A binder at this site on a growth inhibitor from Chromatiaceae faced a surface made largely of loops, where exposed backbone groups and charged side chains lay among nonpolar ones. It had to cover the greasy patches without leaving polar groups buried and unpaired.

The target sequence: MQRMRFGMTCRRGDLVLVPFPFTDLSTEKRRPVLCLTDADGFGDFLAAAVTTKGHHVHGCSLDVSVIASGRLPSASWVRVDRLITLSQSLVSKTFGRVTPEFLADVIAKACERVGVKPQA

The starting antibody Fv: VH: QVQLVQSGAEVKKPGSSVKVSCKASGYTSKYVDISWVRQAPGQGLEYLGYINLHNGNTNYNEKFKGRVTITADKSTSTAYMELSSLRSEDTAVYYCARGALISPTGDDFDVWGQGTMVTVSS VL: DVVMTQSPLSLPVTLGQPASISCRSSQSLLFDEEIFVLNWFQQRPGQSPRRLIYKVSNRDSGVPDRFSGSGSGTDFTLKISRVEAEDVGVYYCMQDLDFPFTFGQGTKLEIK

The predicted pose of the binder on its target:
Amino acid sequence: MQRMRFGMTCRRGDLVLVPFPFTDLSTEKRRPVLCLTDADGFGDFLAAAVTTKGHHVHGCSLDVSVIASGRLPSASWVRVDRLITLSQSLVSKTFGRVTPEFLADVIAKACERVGVKPQA
Amino acid sequence: QVQLVQSGAEVKKPGSSVKVSCKASGYTSKYVDISWVRQAPGQGLEYLGYINLHNGNTNYNEKFKGRVTITADKSTSTAYMELSSLRSEDTAVYYCARGALISPTGDDFDVWGQGTMVTVSS
Amino acid sequence: DVVMTQSPLSLPVTLGQPASISCRSSQSLLFDEEIFVLNWFQQRPGQSPRRLIYKVSNRDSGVPDRFSGSGSGTDFTLKISRVEAEDVGVYYCMQDLDFPFTFGQGTKLEIK
């Protein structure tokens, strides 16, 4: 069935590094993402892209107050407008985790973009 | 201005423990990791682990896991590194260095303590 | 662990001449599209390490412009355009992308 339990797993709230899935097949292109869900029964999870280009209007700042554990090597923003489903088998590193409060805020903002009002 | 000041040199016997302190000044505790790095005489640099001074979260190099413990006192902005079950190979200068949870301007490893010589001899 | 390999390990240089130090990582140091997390340190005899360059090419405040860094992926270079007597010491590359953070073996720069 499976014997290659080599890589990282994704849990909601994790900040992880993944290959860049859209432009080519090279593993040299990588992008940080925030896991919005745990991996499902097929090993897939929903993520929001993380960028170091902070001029995006739809970004949530990753500052020191929202990092629950671990660290990031650069100032970063979560793009609530750039969501993607990824396989956890693609995760090469886990940098840390965000706070539950921040994760809830990111999810609420992502939901607003698809027309769902945040719950109080 | 950020400064890191370490405790003084130690001479220890094999099998004992050592605890080195690193006091940070000029910081807010929210923005600071304290990393620990050692250098055996005539050798290169070896990373031990870090602690975040605000939330107490640590991460350890697996090579030293089980022997190294890093702690902090938020009220004094002081980190401590304790190395147990000392061996002669642990003879080294132990440095603390500042890090950041997020390093937008390169606040990682830009400030180092003066070093603490730990000598392990029978 | 990410292995950092420096070349050369010993670098005798005539005053006023250029010097070049290579650093290679066992894995890509790319964090995001264009950011590589590779730093350079200088350690003068009897002193703590001093960071010279962060994220490949950013010189720290107070570092002379004769020091420059370049590279991408897994291959990085520190250059000194004209070596001065004060440049004697050991130079280390370091990655702080993948925990545990790791250093190269060091390159001892000497004046011949």
């Amino acid at each position: 069935m499976q014997r290659m339990r080599f890589g990282m797993t994704c849990r909601r709230g994790d900040l992880v590094l993944v290959p860049f899935p859209f432009t080519d097949l090279s593993t040299e292109k990588r992008r940080p993402v925030l896991c919005l869900t745990d991996a499902d029964g097929f090993g897939d999870f929903l993520a929001a892209a993380v960028t170091t280009k902070g001029h995006h209007v739809h970004g949530c700042s990753l500052d020191v107050s929202v990092i629950a554990s671990g660290r990031l090597p650069s100032a970063s923003w979560v793009r609530v407008d750039r969501l993607i489903t990824l396989s956890q088998s693609l995760v090469s590193k886990t940098f840390g985790r965000v706070t539950p409060e921040f994760l809830a805020d990111v999810i609420a903002k992502a939901c607003e973009r698809v027309g769902v009002k945040p719950q109080a | 201005q950020v400064q890191l000041v370490q405790s003084g040199a130690e001479v220890k016997k094999p099998g004992s423990s050592v605890k080195v302190s690193c006091k940070a000044s000029g910081y807010t505790s929210k923005y600071v990791d304290i990393s620990w790095v050692r250098q055996a005489p005539g050798q290169g640099l070896e990373y031990l682990g870090y602690i975040n001074l605000h939330n107490g979260n640590t991460n350890y190099n697996e090579k030293f896991k089980g022997r190294v413990t890093i702690t902090a006192d938020k009220s004094t902005s002081t980190a401590y590194m304790e190395l147990s079950s000392l061996r002669s190979e642990d003879t080294a200068v132990y440095y603390c260095a500042r890090g950041a949870l997020i390093s937008p301007t390169g606040d990682d490893f830009d400030v180092w303590g003066q070093g603490t010589m730990v000598t392990v001899s029978s | 662990d990410v292995v950092m390999t420096q070349s050369p390990l010993s670098l005798p240089v005539t005053l006023g001449q250029p010097a070049s130090i290579s650093c290679r990582s066992s894995q890509s140091l790319l964090f995001d599209e264009e950011i590589f997390v590779l730093n350079w340190f200088q350690q003068r005899p009897g002193q703590s390490p001093r960071r010279l360059i962060y994220k490949v090419s950013n010189r720290d405040s107070g570092v002379p412009d004769r020091f420059s860094g370049s590279g991408s992926g897994t291959d990085f270079t520190l250059k000194i355009s004209r070596v001065e007597a004060e440049d004697v010491g050991v130079y280390y590359c370091m990655q702080d992308l993948d925990f545990p953070f790791t250093f190269g073996q060091g390159t001892k720069l000497e004046i011949k």

All structures and binding outcomes here were computed from modelled interfaces, not measured. Antibody residues carry H: or L: for the heavy or light chain, and target residues have no prefix. Numbering is sequential along each chain.

At the start, the heavy chain lay along Leu62 to Ala75, with H:Asp33 and H:Asp108 forming salt bridges to Arg71. The light chain covered Pro32, Thr52, Pro73 and Phe95 and paired acidic side chains with Arg31, Lys53 and Lys93. Each design was made from the best so far, called the parent, and substitutions were carried forward only when predicted binding improved.

The first design changed L:Phe31 to Tyr in CDR-L1, where the ring lay against Pro32, Thr52, Leu72, Pro73, Ser74 and Phe95. It was predicted to bind better and became the parent. Tyrosine kept all these neighbours except Leu72 and added a hydrogen bond to Ser76, suggesting that its hydroxyl suited the polar edge of this patch.

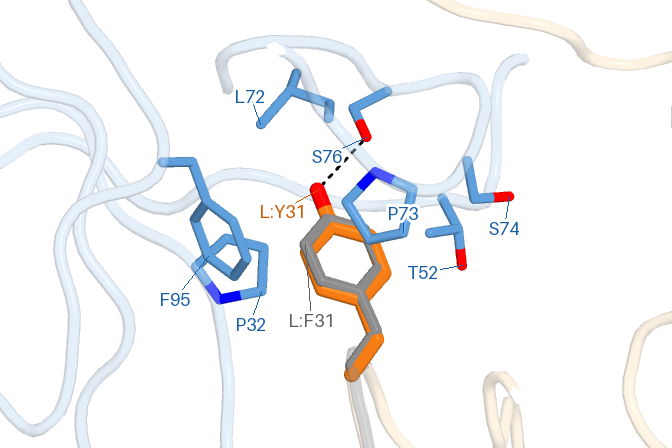
L:Phe31 to Tyr near Pro32, Pro73, Ser76 and Phe95, with the old side chain gray, the new one orange and target residues blue. Throughout, dashed lines are the polar contacts of just the one model drawn; the discussion ignores those that don't recur across predictions.

Next, H:Tyr50 to Leu and H:His54 to Ile replaced CDR-H2 rings resting on Arg71 and Val64, respectively. Predicted binding was worse. Neither new residue held a lasting contact, and two light-chain backbone hydrogen bonds to Arg30 disappeared. The branched side chains probably reached the target less well, though their effects were not separated.

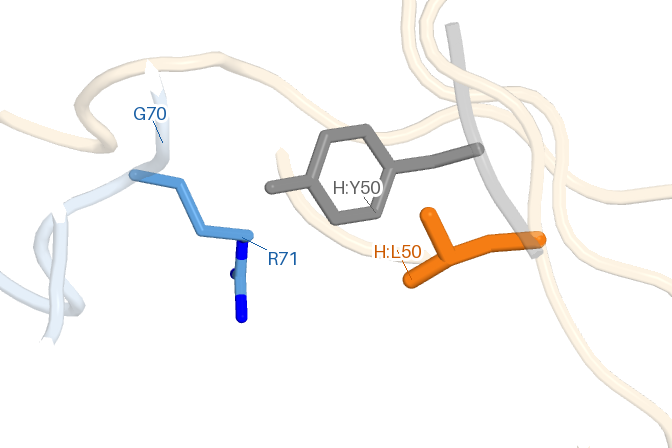
H:Tyr50 to Leu beside Gly70 and Arg71.

H:Tyr31 to Phe, at a CDR-H1 contact with Val64, was paired with L:Tyr31 to Ile, at the ring bonded to Ser76. This design was predicted to bind far worse, and no reliable complex emerged from which to read contacts. Losing the broad light-chain ring was a plausible but unisolated cause.

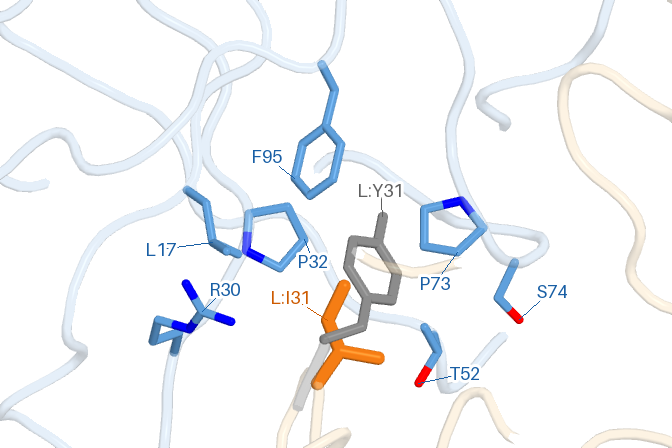
L:Tyr31 to Ile among Pro32, Thr52, Pro73 and Phe95.

Another design combined H:His54 to Phe, against Val64, with L:Leu29 to Asp, at a residue that only grazed Arg30. The prediction was for far worse binding, with the antibody's placement uncertain. Such small contacts did not explain the loss, although a charge replacing leucine might have unsettled CDR-L1.

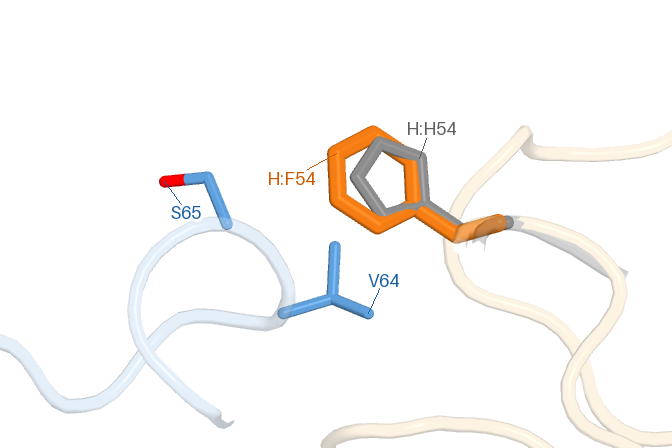
H:His54 to Phe near Val64 and Ser65, overlaid on the parent's pose.

L:Leu29 to Tyr revisited that position, together with L:Lys55 to Asn at a CDR-L2 contact with Ser74. Predicted binding was far worse, and the complex could not be modelled with confidence. Both designs lacking L:Leu29 had fared alike, hinting that it supported the loop, but each carried a second substitution.

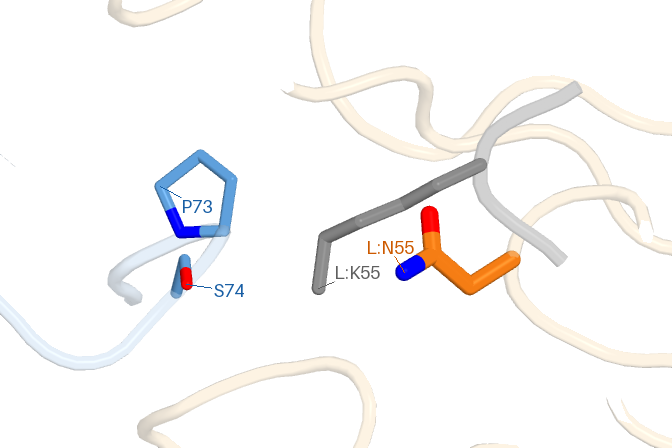
L:Lys55 to Asn beside Pro73 and Ser74.

L:Val37 to Gln placed an amide where valine had touched Pro73. The design was predicted to bind about as well as the parent. Glutamine retained that contact, and both it and L:Lys55 gained hydrogen bonds to Ser74. These may only have repaid the cost of stripping water from the polar groups.

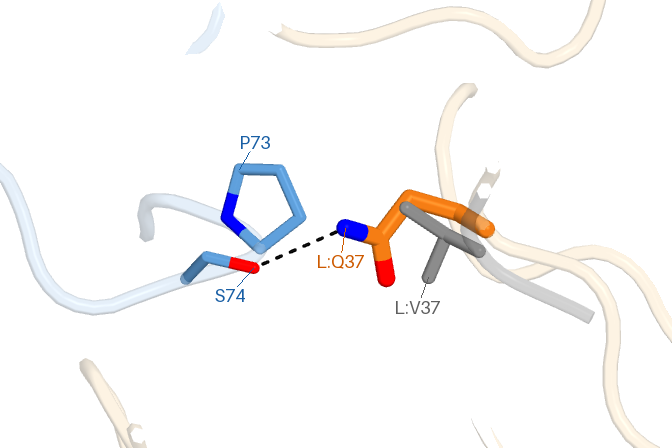
L:Val37 to Gln with Pro73 and Ser74.

H:Phe109 to Glu changed a CDR-H3 residue at the fringe of Arg71, while L:Tyr31 to Phe removed the hydroxyl bonded to Ser76. Predicted binding was essentially unchanged, so the parent kept its tyrosine. The phenylalanine regained Leu72, while the Ser76 bond and both heavy-chain salt bridges to Arg71 vanished. The contacts did not explain this tolerance, and the hydroxyl's earlier benefit may have depended on context.

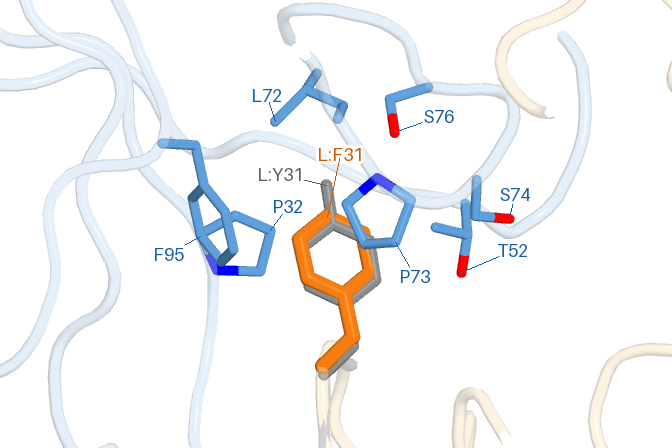
L:Tyr31 to Phe near Leu72, Pro73, Ser76 and Phe95.

H:Phe109 to Ser, at the same marginal contact, accompanied L:Leu97 to Gly in CDR-L3, where leucine covered Lys93 and Phe95. The pair was predicted to bind worse. Serine made no persistent contact, glycine scarcely reached Phe95, and H:Asp108 lost its salt bridge. Because the preceding design had tolerated losing that bridge and H:Phe109, the missing leucine was the likelier cause.

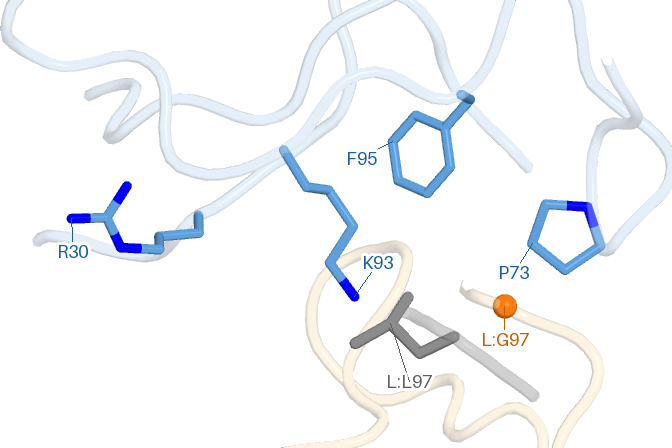
L:Leu97 to Gly beside Lys93 and Phe95.

H:Asp33 to Tyr and H:His54 to Tyr then replaced a salt-bridge partner of Arg71 and a ring touching Val64. Predicted to bind far better, this design became the parent. H:Tyr33 lay against Val64 and Arg71 and hydrogen-bonded to the Gly70 backbone, while H:Tyr54 rested on Ser65. H:Asn55 gained a bond to the Ala68 backbone as H:Asn57 shifted to that of Gly70, although CDR-H3 gave up some packing. Ring packing combined with backbone recognition probably suited this stretch, but neither tyrosine was tested alone.

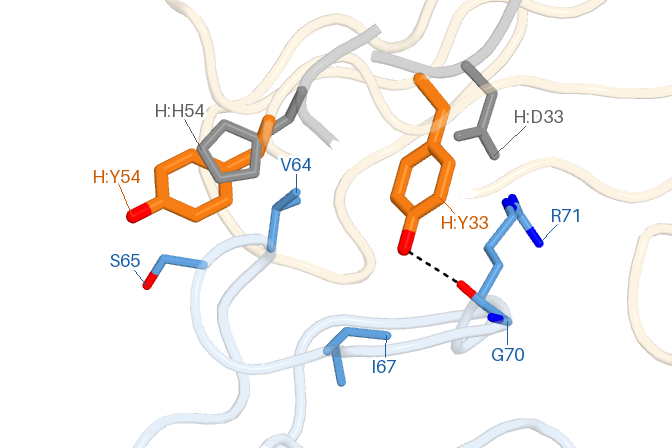
H:Asp33 to Tyr and H:His54 to Tyr near Val64, Ser65, Gly70 and Arg71.

H:Tyr31 to Lys replaced a ring that merely brushed Val64 and Ser65, and L:Ile35 to Val shortened a side chain touching Thr52. Predicted binding was better, and both substitutions joined the parent. Lysine formed a salt bridge with Asp63 and leaned on Ser65, H:Asn52 gained a bond to the Ile67 backbone, and valine largely withdrew from Thr52. The new charge pair offered the simplest explanation, though it was not isolated.

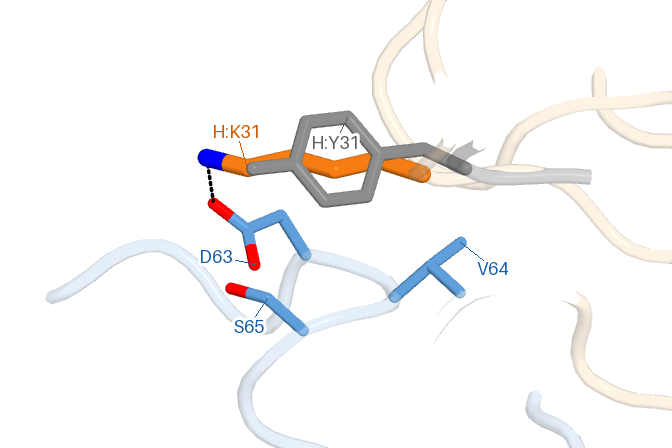
H:Tyr31 to Lys alongside Asp63, Val64 and Ser65.

H:Asp107 to Phe, at the edge of Pro73, Ser74 and Ala75, came with L:Phe101 to Tyr, against Arg71. The design was predicted to bind much like the parent. Tyrosine added a hydrogen bond to Arg71, whereas phenylalanine found no stable partner. Already well surrounded, the arginine perhaps had little to gain from another bond.

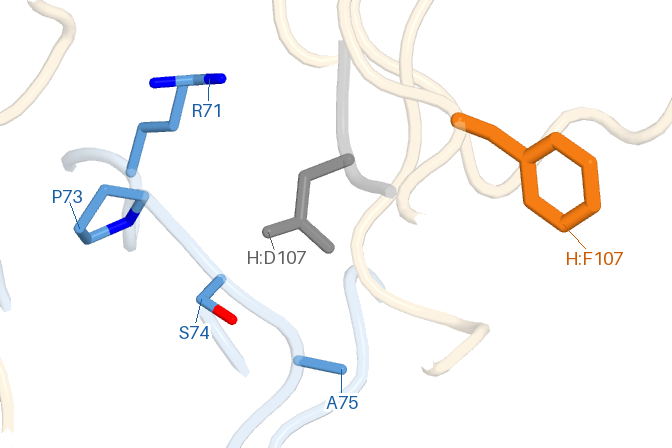
H:Asp107 to Phe near Arg71, Pro73, Ser74 and Ala75.

L:Leu30 to Trp enlarged a residue that touched Lys29 and Arg30 and bonded to the latter through its own backbone. Predicted binding hardly moved. The indole extended to Glu28, but the backbone bond was lost, so gains and losses may have cancelled.

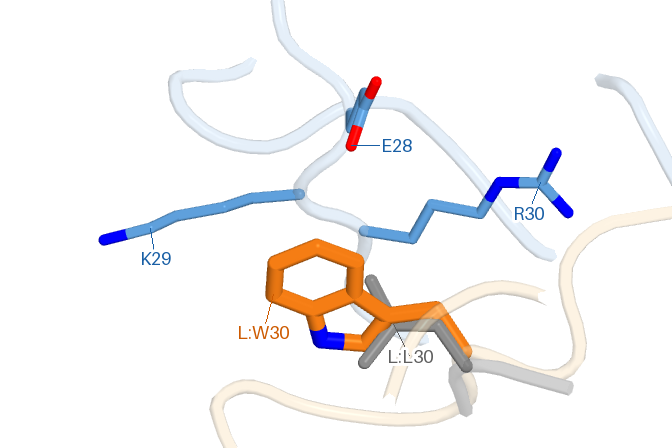
L:Leu30 to Trp beside Glu28, Lys29 and Arg30.

H:Asn57 to Glu altered a residue touching Ser69 and bonded to the Gly70 backbone, while L:Val37 to Ile enlarged the side chain on Pro73. The design was predicted to bind about equally well. Both replacements reproduced the old contacts, and the extra charge and bulk apparently added little.

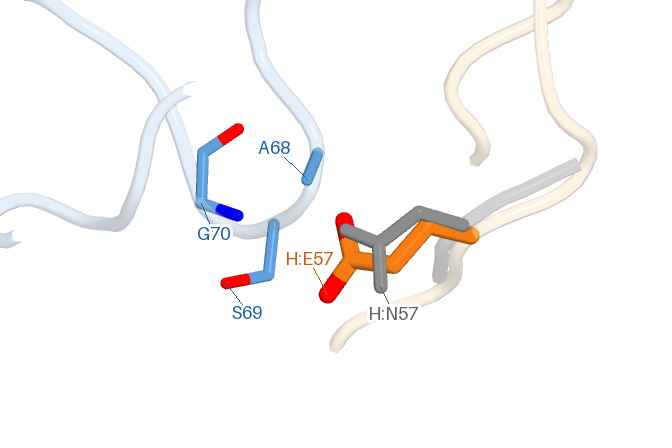
H:Asn57 to Glu with Ala68, Ser69 and Gly70.

L:Glu34 to Asp shortened an acidic residue that only skimmed Lys29. There was no clear change in predicted binding. Aspartate formed a salt bridge with Lys53, but competition from water may have left that pair worth little.

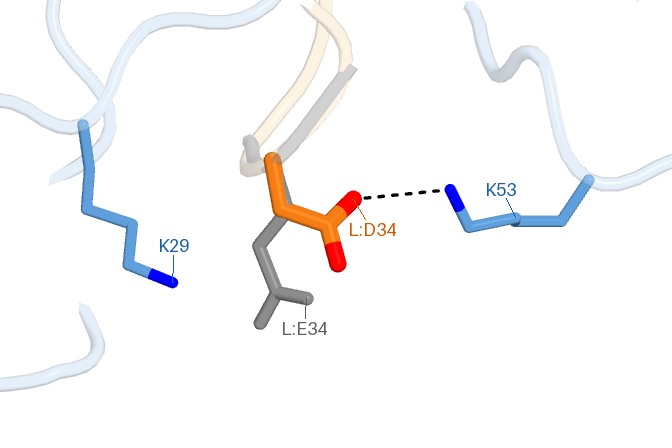
L:Glu34 to Asp near Lys29 and Lys53.

H:Asn52 to Ser shortened the residue bonded to the Ile67 backbone, and L:Leu97 to Tyr put a ring where leucine met Lys93 and Phe95. This combination was predicted to bind worse. Tyrosine kept both contacts and added a bond from its backbone to Lys93, but serine lost the Ile67 bond and H:Asn55 lost its bond to Ala68. A weakened CDR-H2 network was the likely reason, though a cost from tyrosine could not be excluded.

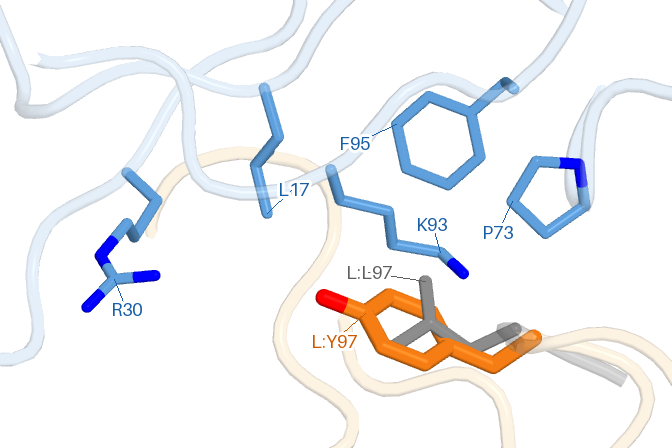
L:Leu97 to Tyr beside Lys93 and Phe95.

L:Asp96 to Gln neutralized a CDR-L3 residue that held Arg71 through packing, a salt bridge and a backbone hydrogen bond. Predicted binding stayed about level. Glutamine made only glancing contact with Arg71 and Pro73, but H:Ser35 gained a hydrogen bond to the arginine and may have compensated.

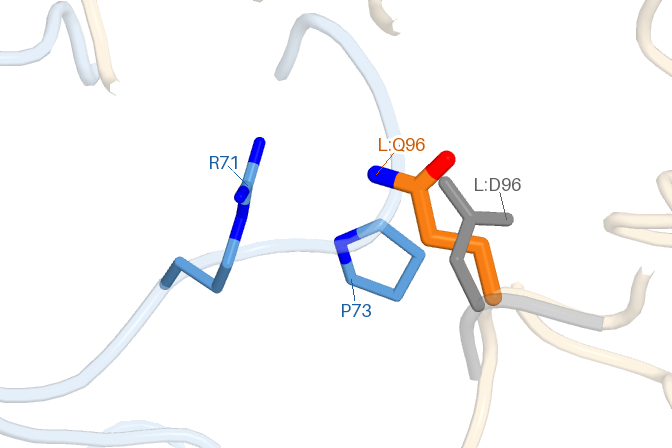
L:Asp96 to Gln near Arg71 and Pro73.

The best design was therefore the tenth, which was predicted to bind far better than the start and had a confidently modelled interface. It carried H:Tyr31 to Lys, H:Asp33 to Tyr, H:His54 to Tyr, L:Phe31 to Tyr and L:Ile35 to Val.

Its sequence: VH: QVQLVQSGAEVKKPGSSVKVSCKASGYTSKKVYISWVRQAPGQGLEYLGYINLYNGNTNYNEKFKGRVTITADKSTSTAYMELSSLRSEDTAVYYCARGALISPTGDDFDVWGQGTMVTVSS VL: DVVMTQSPLSLPVTLGQPASISCRSSQSLLYDEEVFVLNWFQQRPGQSPRRLIYKVSNRDSGVPDRFSGSGSGTDFTLKISRVEAEDVGVYYCMQDLDFPFTFGQGTKLEIK

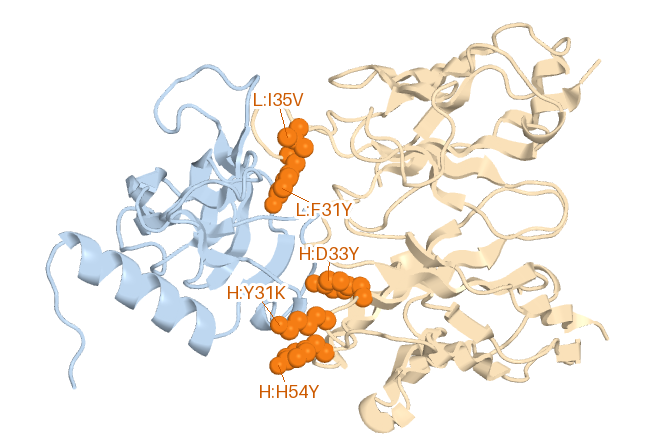
The whole final complex, with the target pale blue, the antibody pale orange and side chains differing from the start as orange spheres.

Overall, the predictions favored a binder that held two regions. Along Asp63 to Arg71, they favored tyrosines at H:33 and H:54, taken as a pair, a retained ring at H:50, a positive side chain at H:31 facing Asp63, and polar side chains at H:52, H:55 and H:57 able to reach the target's backbone. Around Pro32, Thr52, Pro73 and Phe95, they favored an aromatic residue at L:31, with tyrosine ahead in the only direct comparison, and leucine at L:97 over Lys93 and Phe95.

The changes to avoid, all inferred from paired substitutions, were trading the interface rings for aliphatic side chains, replacing L:Leu29, removing the side chain at L:97 and shortening H:Asn52. Extra hydrogen bonds to Ser74 or Arg71 and a salt bridge to Lys53 brought no clear predicted gain. In the designs that improved, the substituted side chains that made new polar bonds also packed against the target.